Designing a minibinder for a Vulcanisaeta FkbM methyltransferase domain

An exposed β-strand poses a double problem: its backbone needs hydrogen-bond partners, while the greasy and acidic side chains around it need quite different neighbours. Such was the site on this target, a methyltransferase FkbM domain-containing protein from an unclassified Vulcanisaeta. All structures and changes in binding described here were predicted, and none was measured.

Target sequence: MGRFGVDPNDAVLKMDCEGCEYDIILNDYEHIKLFKELIFEYHSYTVNKPVDDLLNVLSRDYKCEMKGNNNQGIMHCIRK

Starting binder, 75 residues: MSLTIELKGKGGKRLRIELRNAKKNVEELKKGLKSAKKLIKAHAPNFSPEIARFIIKFLGKIVEIMIKKIEKENQ

Modelled complex:
Amino acid sequence: MGRFGVDPNDAVLKMDCEGCEYDIILNDYEHIKLFKELIFEYHSYTVNKPVDDLLNVLSRDYKCEMKGNNNQGIMHCIRK
Amino acid sequence: MSLTIELKGKGGKRLRIELRNAKKNVEELKKGLKSAKKLIKAHAPNFSPEIARFIIKFLGKIVEIMIKKIEKENQ
């Protein structure tokens, strides 16, 4: 439904940028949501933002599993 | 620091773009971005040109963010 000429079923994003995932997901979600699958490390402590900020945005289009704690871990999200 | 994008194209073909920057070196990251753009352009016939342009733009934005982070850490 949120297609901008890209098929999200064909793309996977994996990233570990030590905090930049917040900037990307929170401020550029329209690009993020084009991916069928997201695998990223989150680093709450680096940016002093709760992981729930990411989950609240991602839950619009993704079912996510988190492995880790409130400070850091791995998020694996699959498009609903 | 790393970034991987995987695209599945026509006939089950796959394109994997990988940027690794464990040493947080701005020039290596810029070289990696340049190489990734070439690879995406070379494989564009296997995907839509629109997807290729979109991924190139997205990669550019991510690399810019990564460079800014590295530059702050080096101050």
């Amino acid at each position: 439904m949120g297609r901008f000429g890209v098929d999200p079923n064909d793309a996977v994003l994996k990233m570990d940028c030590e905090g930049c995932e917040y900037d990307i997901i929170l401020n550029d979600y329209e690009h993020i949501k084009l991916f069928k699958e997201l695998i990223f490390e989150y680093h709450s402590y680096t940016v002093n933002k709760p992981v729930d900020d990411l989950l609240n945005v991602l839950s619009r289009d993704y079912k996510c599993e988190m492995k880790g704690n409130n400070n850091q871990g791995i998020m694996h999200c699959i498009r609903k | 620091m790393s970034l991987t994008i995987e695209l599945k194209g026509k006939g089950g073909k796959r394109l994997r773009i990988e940027l690794r920057n464990a040493k947080k070196n701005v020039e290596e990251l810029k070289k990696g971005l340049k190489s990734a753009k070439k690879l995406i352009k070379a494989h564009a016939p296997n995907f839509s040109p629109e997807i290729a342009r979109f991924i190139i733009k997205f990669l550019g934005k991510i690399v810019e963010i990564m460079i800014k982070k590295i530059e702050k850490e080096n101050q």

The binder's first strand paired with the target strand from D10 to D16, and its second helix lay across the target's I24, H31, L34 and F35. A script made substitutions in the binder, always starting from the running best.

L3->V + E6->Y + K57->E gave what was likely a better binder than the starting design. V3 rested on the target's M15, where leucine had met L13. Y6 kept the backbone hydrogen bond to the target's V12 and added side-chain packing, while the previously idle position 57 now hydrogen-bonded to the target's H31. Valine and tyrosine both suit strands, but any of the changes could have helped. All were carried forward.

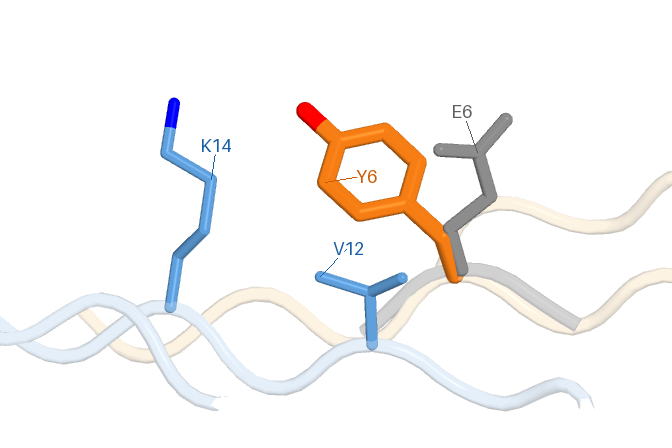
E6->Y beside the target's V12 and K14, with the old side chain gray, the new one orange and target residues blue. Throughout, dashed lines are the polar contacts of just the one model drawn; the text goes by what most predictions agree on, which may be fewer bonds.

Checked by computation, M1->K + V3->Y + K61->Y + K69->N looked like a large downgrade. The original residues had engaged the target's M15, C17, E18, D28 and H31. The variant could not be placed reliably on the target, so there were no new contacts to explain the result.

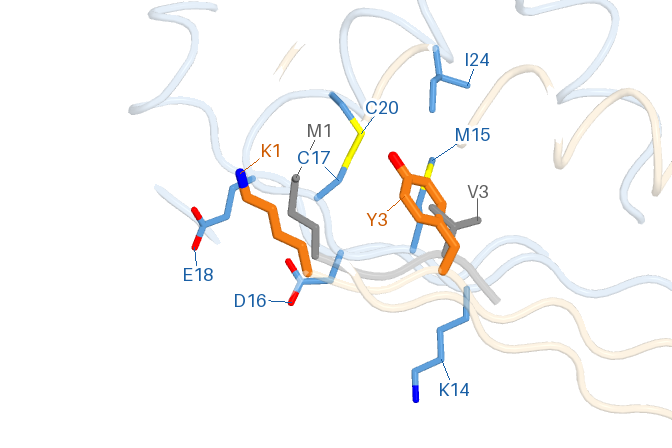
V3->Y and M1->K near the target's M15, C17 and E18.

Once V3->L + E28->S + F58->L were introduced, the predicted binding became weaker. L3 only grazed the target strand, and the binder's position 28 made no lasting contact either way. F58 had spanned the target's L13, I24, H31 and F35, whereas leucine reached just H31 and F35, suggesting poorer coverage of this largely nonpolar patch.

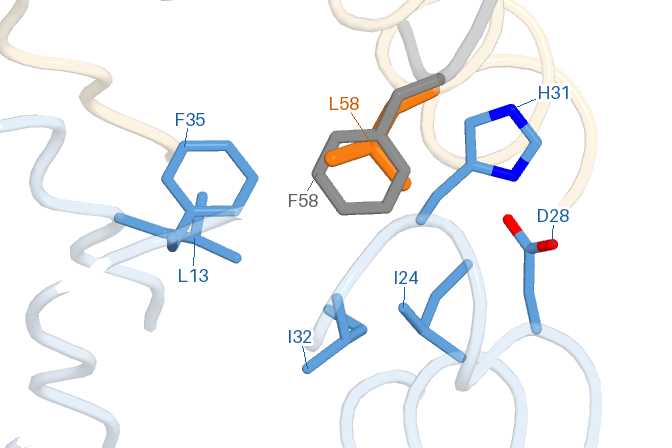
F58->L with the target's L13, I24, H31 and F35.

M1->F + I5->F + K61->Y likely made a far poorer binder than the running best. F5 met the same target residues as isoleucine, L13 and F35, while F1 kept the target's C17 but lost E18. Y61 traded a salt bridge with the target's D28 for packing, and V3 left the target's M15. The added rings may have disturbed the fit.

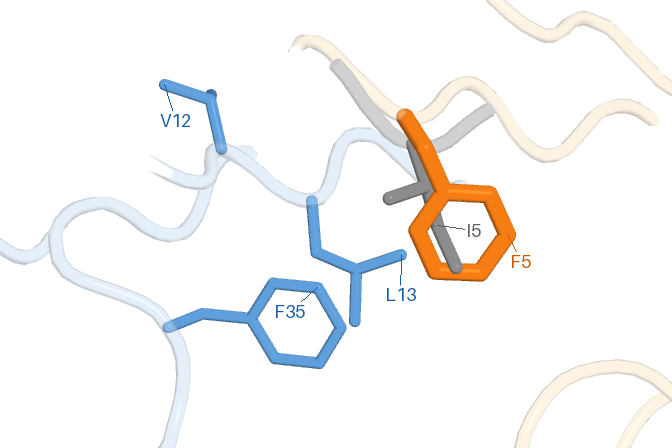
I5->F near the target's V12, L13 and F35.

In the model, M1->F + E57->L + I62->Y looked like a downgrade. F1 preserved methionine's contacts, and Y62 extended from the target's I24 to C20. However, leucine could not supply E57's hydrogen bond to the target's H31, and K61's salt bridge to the target's D28 also disappeared. Extra packing apparently did not repay those polar losses.

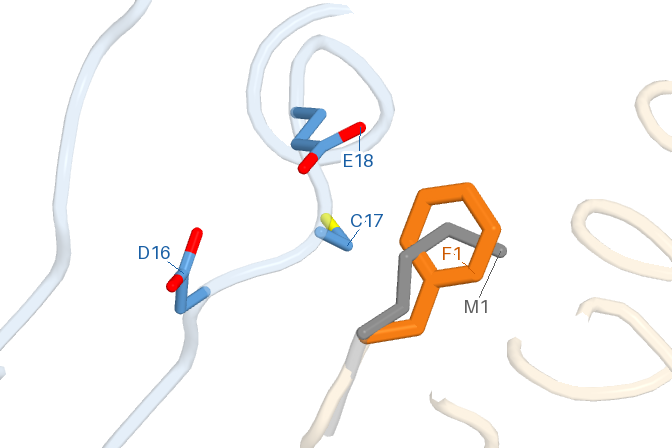
M1->F beside the target's D16, C17 and E18.

With I51->V + F58->M + K61->R, the binder was predicted to be neither tighter nor weaker. V51 lost touch with the target's P8, and M58 gave up the target's L13 and I24. R61 kept the salt bridge to the target's D28 and added a hydrogen bond to H31, perhaps offsetting the lost packing. The running best stayed unchanged.

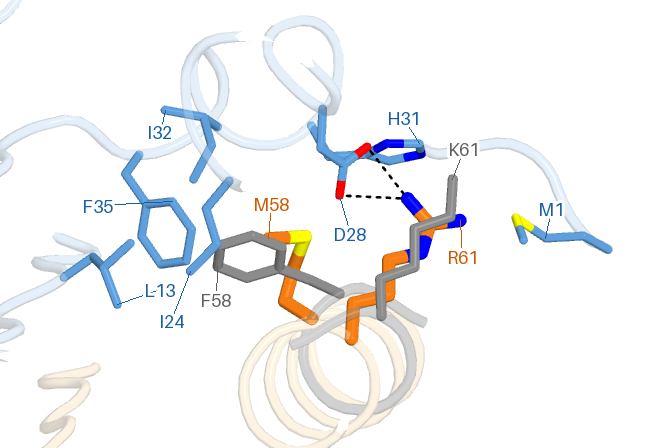
F58->M and K61->R with the target's L13, I24, D28, H31 and F35.

K8->R + F54->G + K72->R likely improved on the running best. R8 retained lysine's backbone bond and packing with the target's D10 and added a salt bridge, a pairing well suited to arginine's broad guanidinium group. Position 72 stayed clear of the target. G54 surrendered most of phenylalanine's contact with the target's H31 and L34, so that ring was evidently dispensable here, although its removal need not have helped. All were kept.

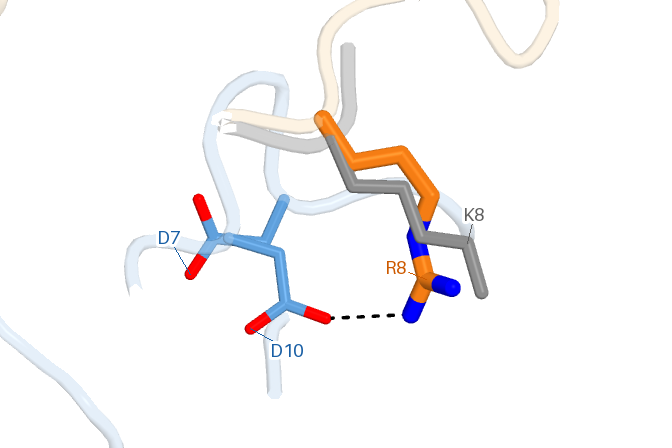
K8->R near the target's D7 and D10.

When modelled, I5->L + R8->Q + G54->A + F58->L looked like a severe downgrade. Neutral Q8 held only the backbone bond to the target's D10, losing the salt bridge and packing. L58 let go of the target's L13, though L5 picked it up, and A54 remained as peripheral as glycine. The lost charge pair and aromatic ring were both plausible causes.

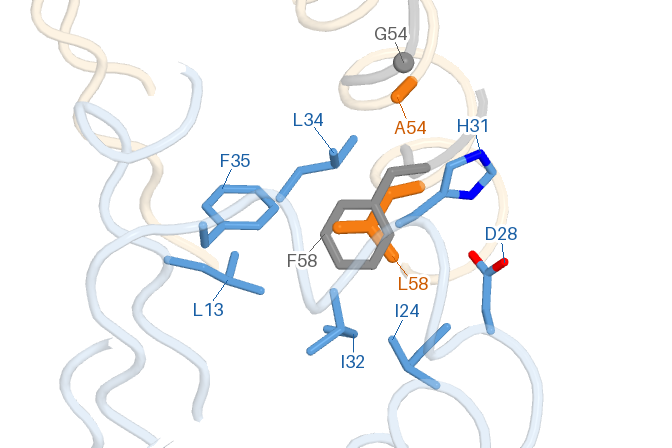
F58->L and G54->A with the target's L13, H31, L34 and F35.

After G9->F + K10->N + F58->V, the binder was expected to bind more weakly. Previously unengaged positions found partners, with F9 on the target's P8 and N10 hydrogen-bonded to its N9. But the short V58 lost the target's L13 and I32, and E57's hydrogen bond broke. Gains at the rim seemed not to cover losses at the centre.

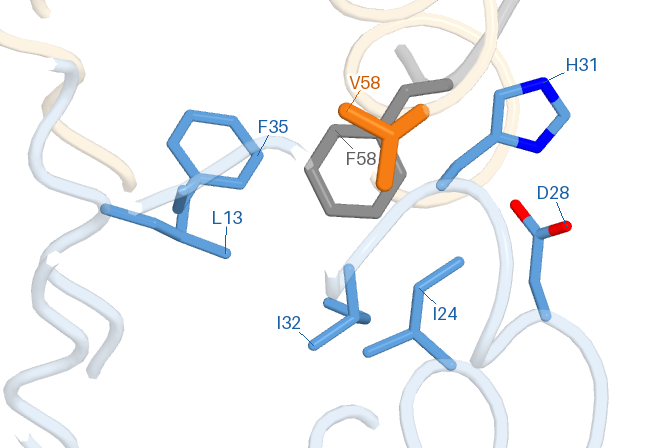
F58->V with the target's L13, I24, H31, I32 and F35.

M1->L + Y6->R + I55->W + F58->M likely gave a much poorer binder. L1 added contact with the target's E18, and W55 reached its P8, A11 and F35, where isoleucine had merely brushed L34. Meanwhile R6 lost tyrosine's packing on the target's V12, and M58 lost the target's I24 and I32. New contacts alone were a poor guide, and the bulky tryptophan may have been hard to accommodate.

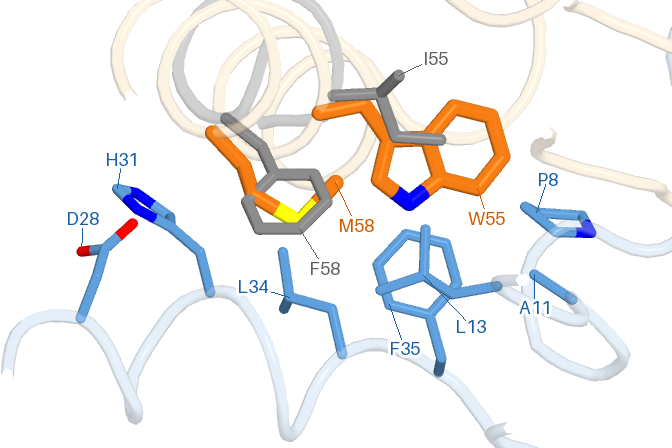
F58->M and I55->W with the target's P8, A11, L13, H31 and F35.

On calculation, K10->R + F47->E + F58->M + K61->L looked like a step down. R10, like lysine, found no stable partner, and E47 gave up phenylalanine's contact with the target's N9. M58 kept most of the ring's contacts, while L61 moved an uncharged group against the target's acidic D28. R8 also lost its backbone bond to the target's D10, hinting that this end of the strand pairing had loosened.

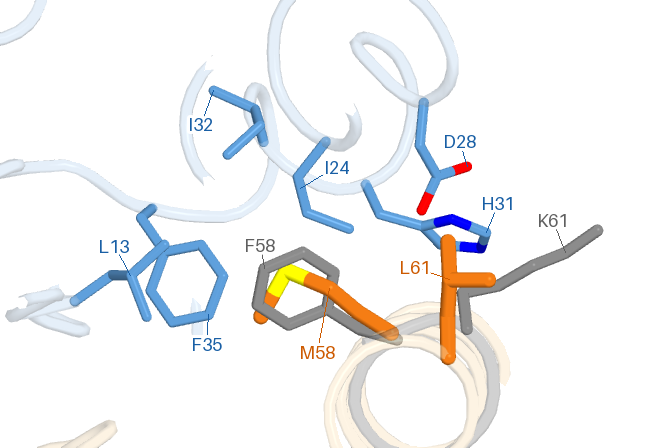
F58->M and K61->L with the target's L13, I24, D28, H31 and F35.

Once Y6->M + G54->Y + F58->N were in place, predicted binding fell sharply. M6 preserved tyrosine's contacts. Y54 lay on the target's H31 and L34, which glycine had hardly reached, and Y54 and N58 both hydrogen-bonded to target backbone. Yet N58 abandoned the target's L13, I24 and I32, and E57 lost the target's H31. A small polar amide was probably a poor cover for this greasy surface.

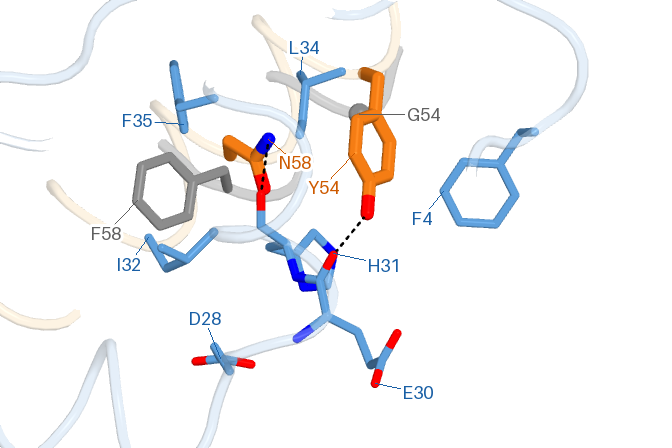
F58->N and G54->Y with the target's E30, H31, L34 and F35.

I5->M + K24->N + I51->K + E57->Q likely produced a poorer binder than the running best. M5 added contact with the target's L13, and position 51 moved from the target's N9 to D7. N24 forfeited the salt bridge with the target's E18, Q57 lost the hydrogen bond to H31, and the bonds from R8 and K69 to target backbone vanished. This broad loss of polar contacts offered a reasonable explanation.

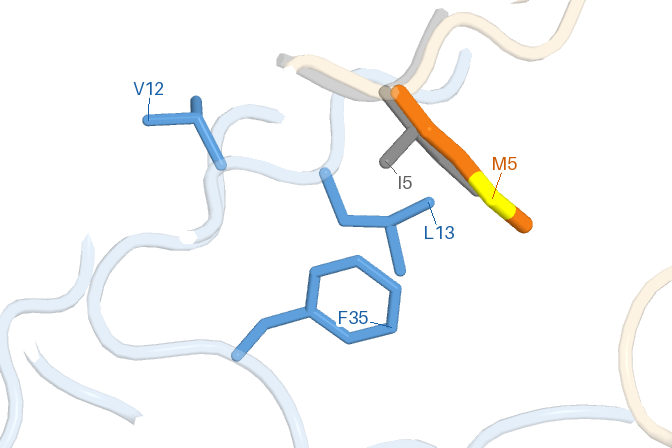
I5->M near the target's V12, L13 and F35.

Assessed in silico, S2->T + A22->P + I51->F + I62->A looked like an upgrade. T2 kept serine's backbone bond to the target's D16, and position 22 remained outside the interface. F51 extended isoleucine's contact with the target's N9 to include A11, while the smaller A62 still reached the target's I24. The ring may have improved the fit, or threonine and proline may have steadied strand and loop. The whole set was carried forward.

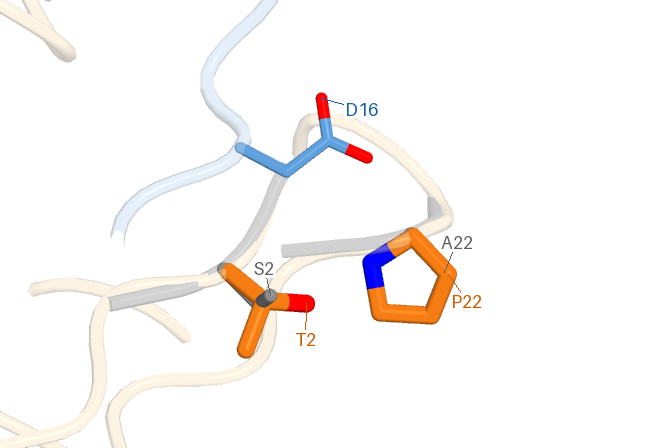
S2->T and A22->P, with the target's D16.

With T2->S + I5->A + K69->Q, the computed binding was essentially unchanged. S2 maintained the strand pairing, and A5 still touched the target's F35, although L7 lost the target's A11. Q69 hydrogen-bonded to the backbone of the target's C17 and C20 as well as lysine's old partner, E18. Gains and losses may have cancelled, and these substitutions were not retained.

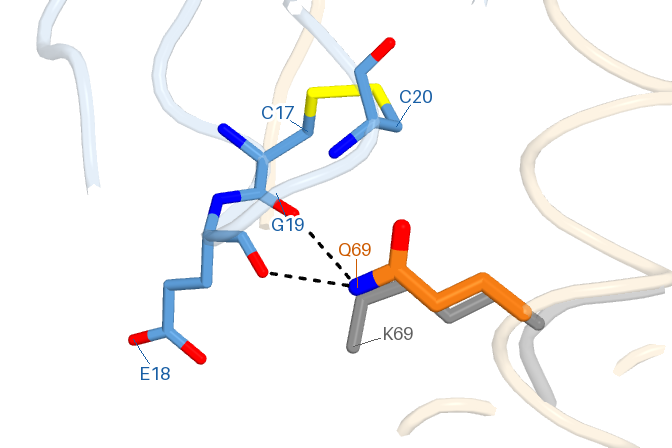
K69->Q beside the target's C17, E18, G19 and C20.

V3->A + L7->K + F51->L + F58->M likely made a far poorer binder. A3 and K7 lost the target's M15 and A11, respectively. L51 swapped the target's A11 for L34, and M58 swapped I24 for I32. The binder shifted, and T2 and T4 lost their backbone bonds, suggesting that nonpolar side chains had helped hold the strands together.

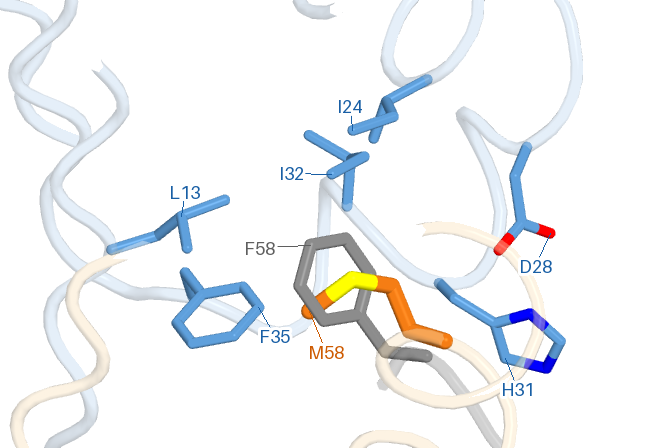
F58->M with the target's L13, I24, H31, I32 and F35.

The best design overall was the variant that introduced S2->T + A22->P + I51->F + I62->A, which also inherited L3->V + E6->Y + K57->E and K8->R + F54->G + K72->R. It had a confidently modelled interface and was predicted to bind far better than the start.

Final binder: MTVTIYLRGKGGKRLRIELRNPKKNVEELKKGLKSAKKLIKAHAPNFSPEFARGIIEFLGKAVEIMIKKIERENQ

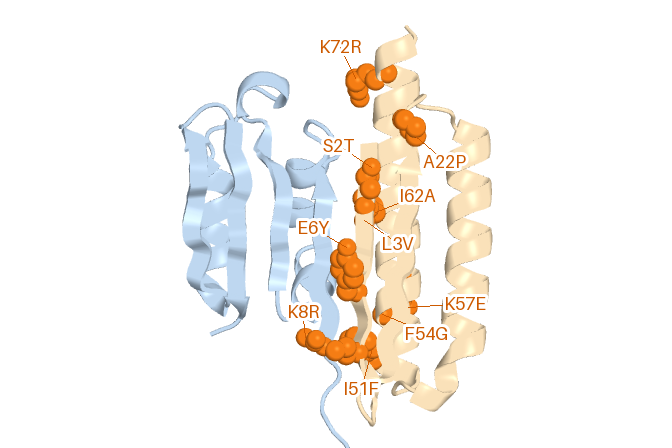
The final complex, with the target pale blue, the binder pale orange and side chains that differ from the start shown as orange spheres.

Because substitutions always came in groups, the preferences of single positions remained inferences. The predictions favored a binder strand that paired through positions 2, 4, 6 and 8 with the target's D16, K14, V12 and D10. That pairing was backed by compact V3 on the target's M15, aromatic Y6 on V12 and nonpolar L7 on A11. On the helix, they favored F58 over the target's L13, I24, H31 and F35, and F51 by its N9 and A11. Small residues sufficed at binder positions 54 and 62.

Around this core, the predictions favored R8 and K24 opposite the target's acidic D10 and E18, E57 bonded to its H31, lysine or arginine at position 61 near its D28, and a hydrogen-bond donor at 69 for the E18 backbone. They argued against removing those polar groups, stripping nonpolar side chains from positions 3 and 7, or crowding large rings into 5, 55, 61 and 62. Replacing F58 also looked unwise, since only one methionine variant broke even and every other variant lacking that ring was predicted to bind less well.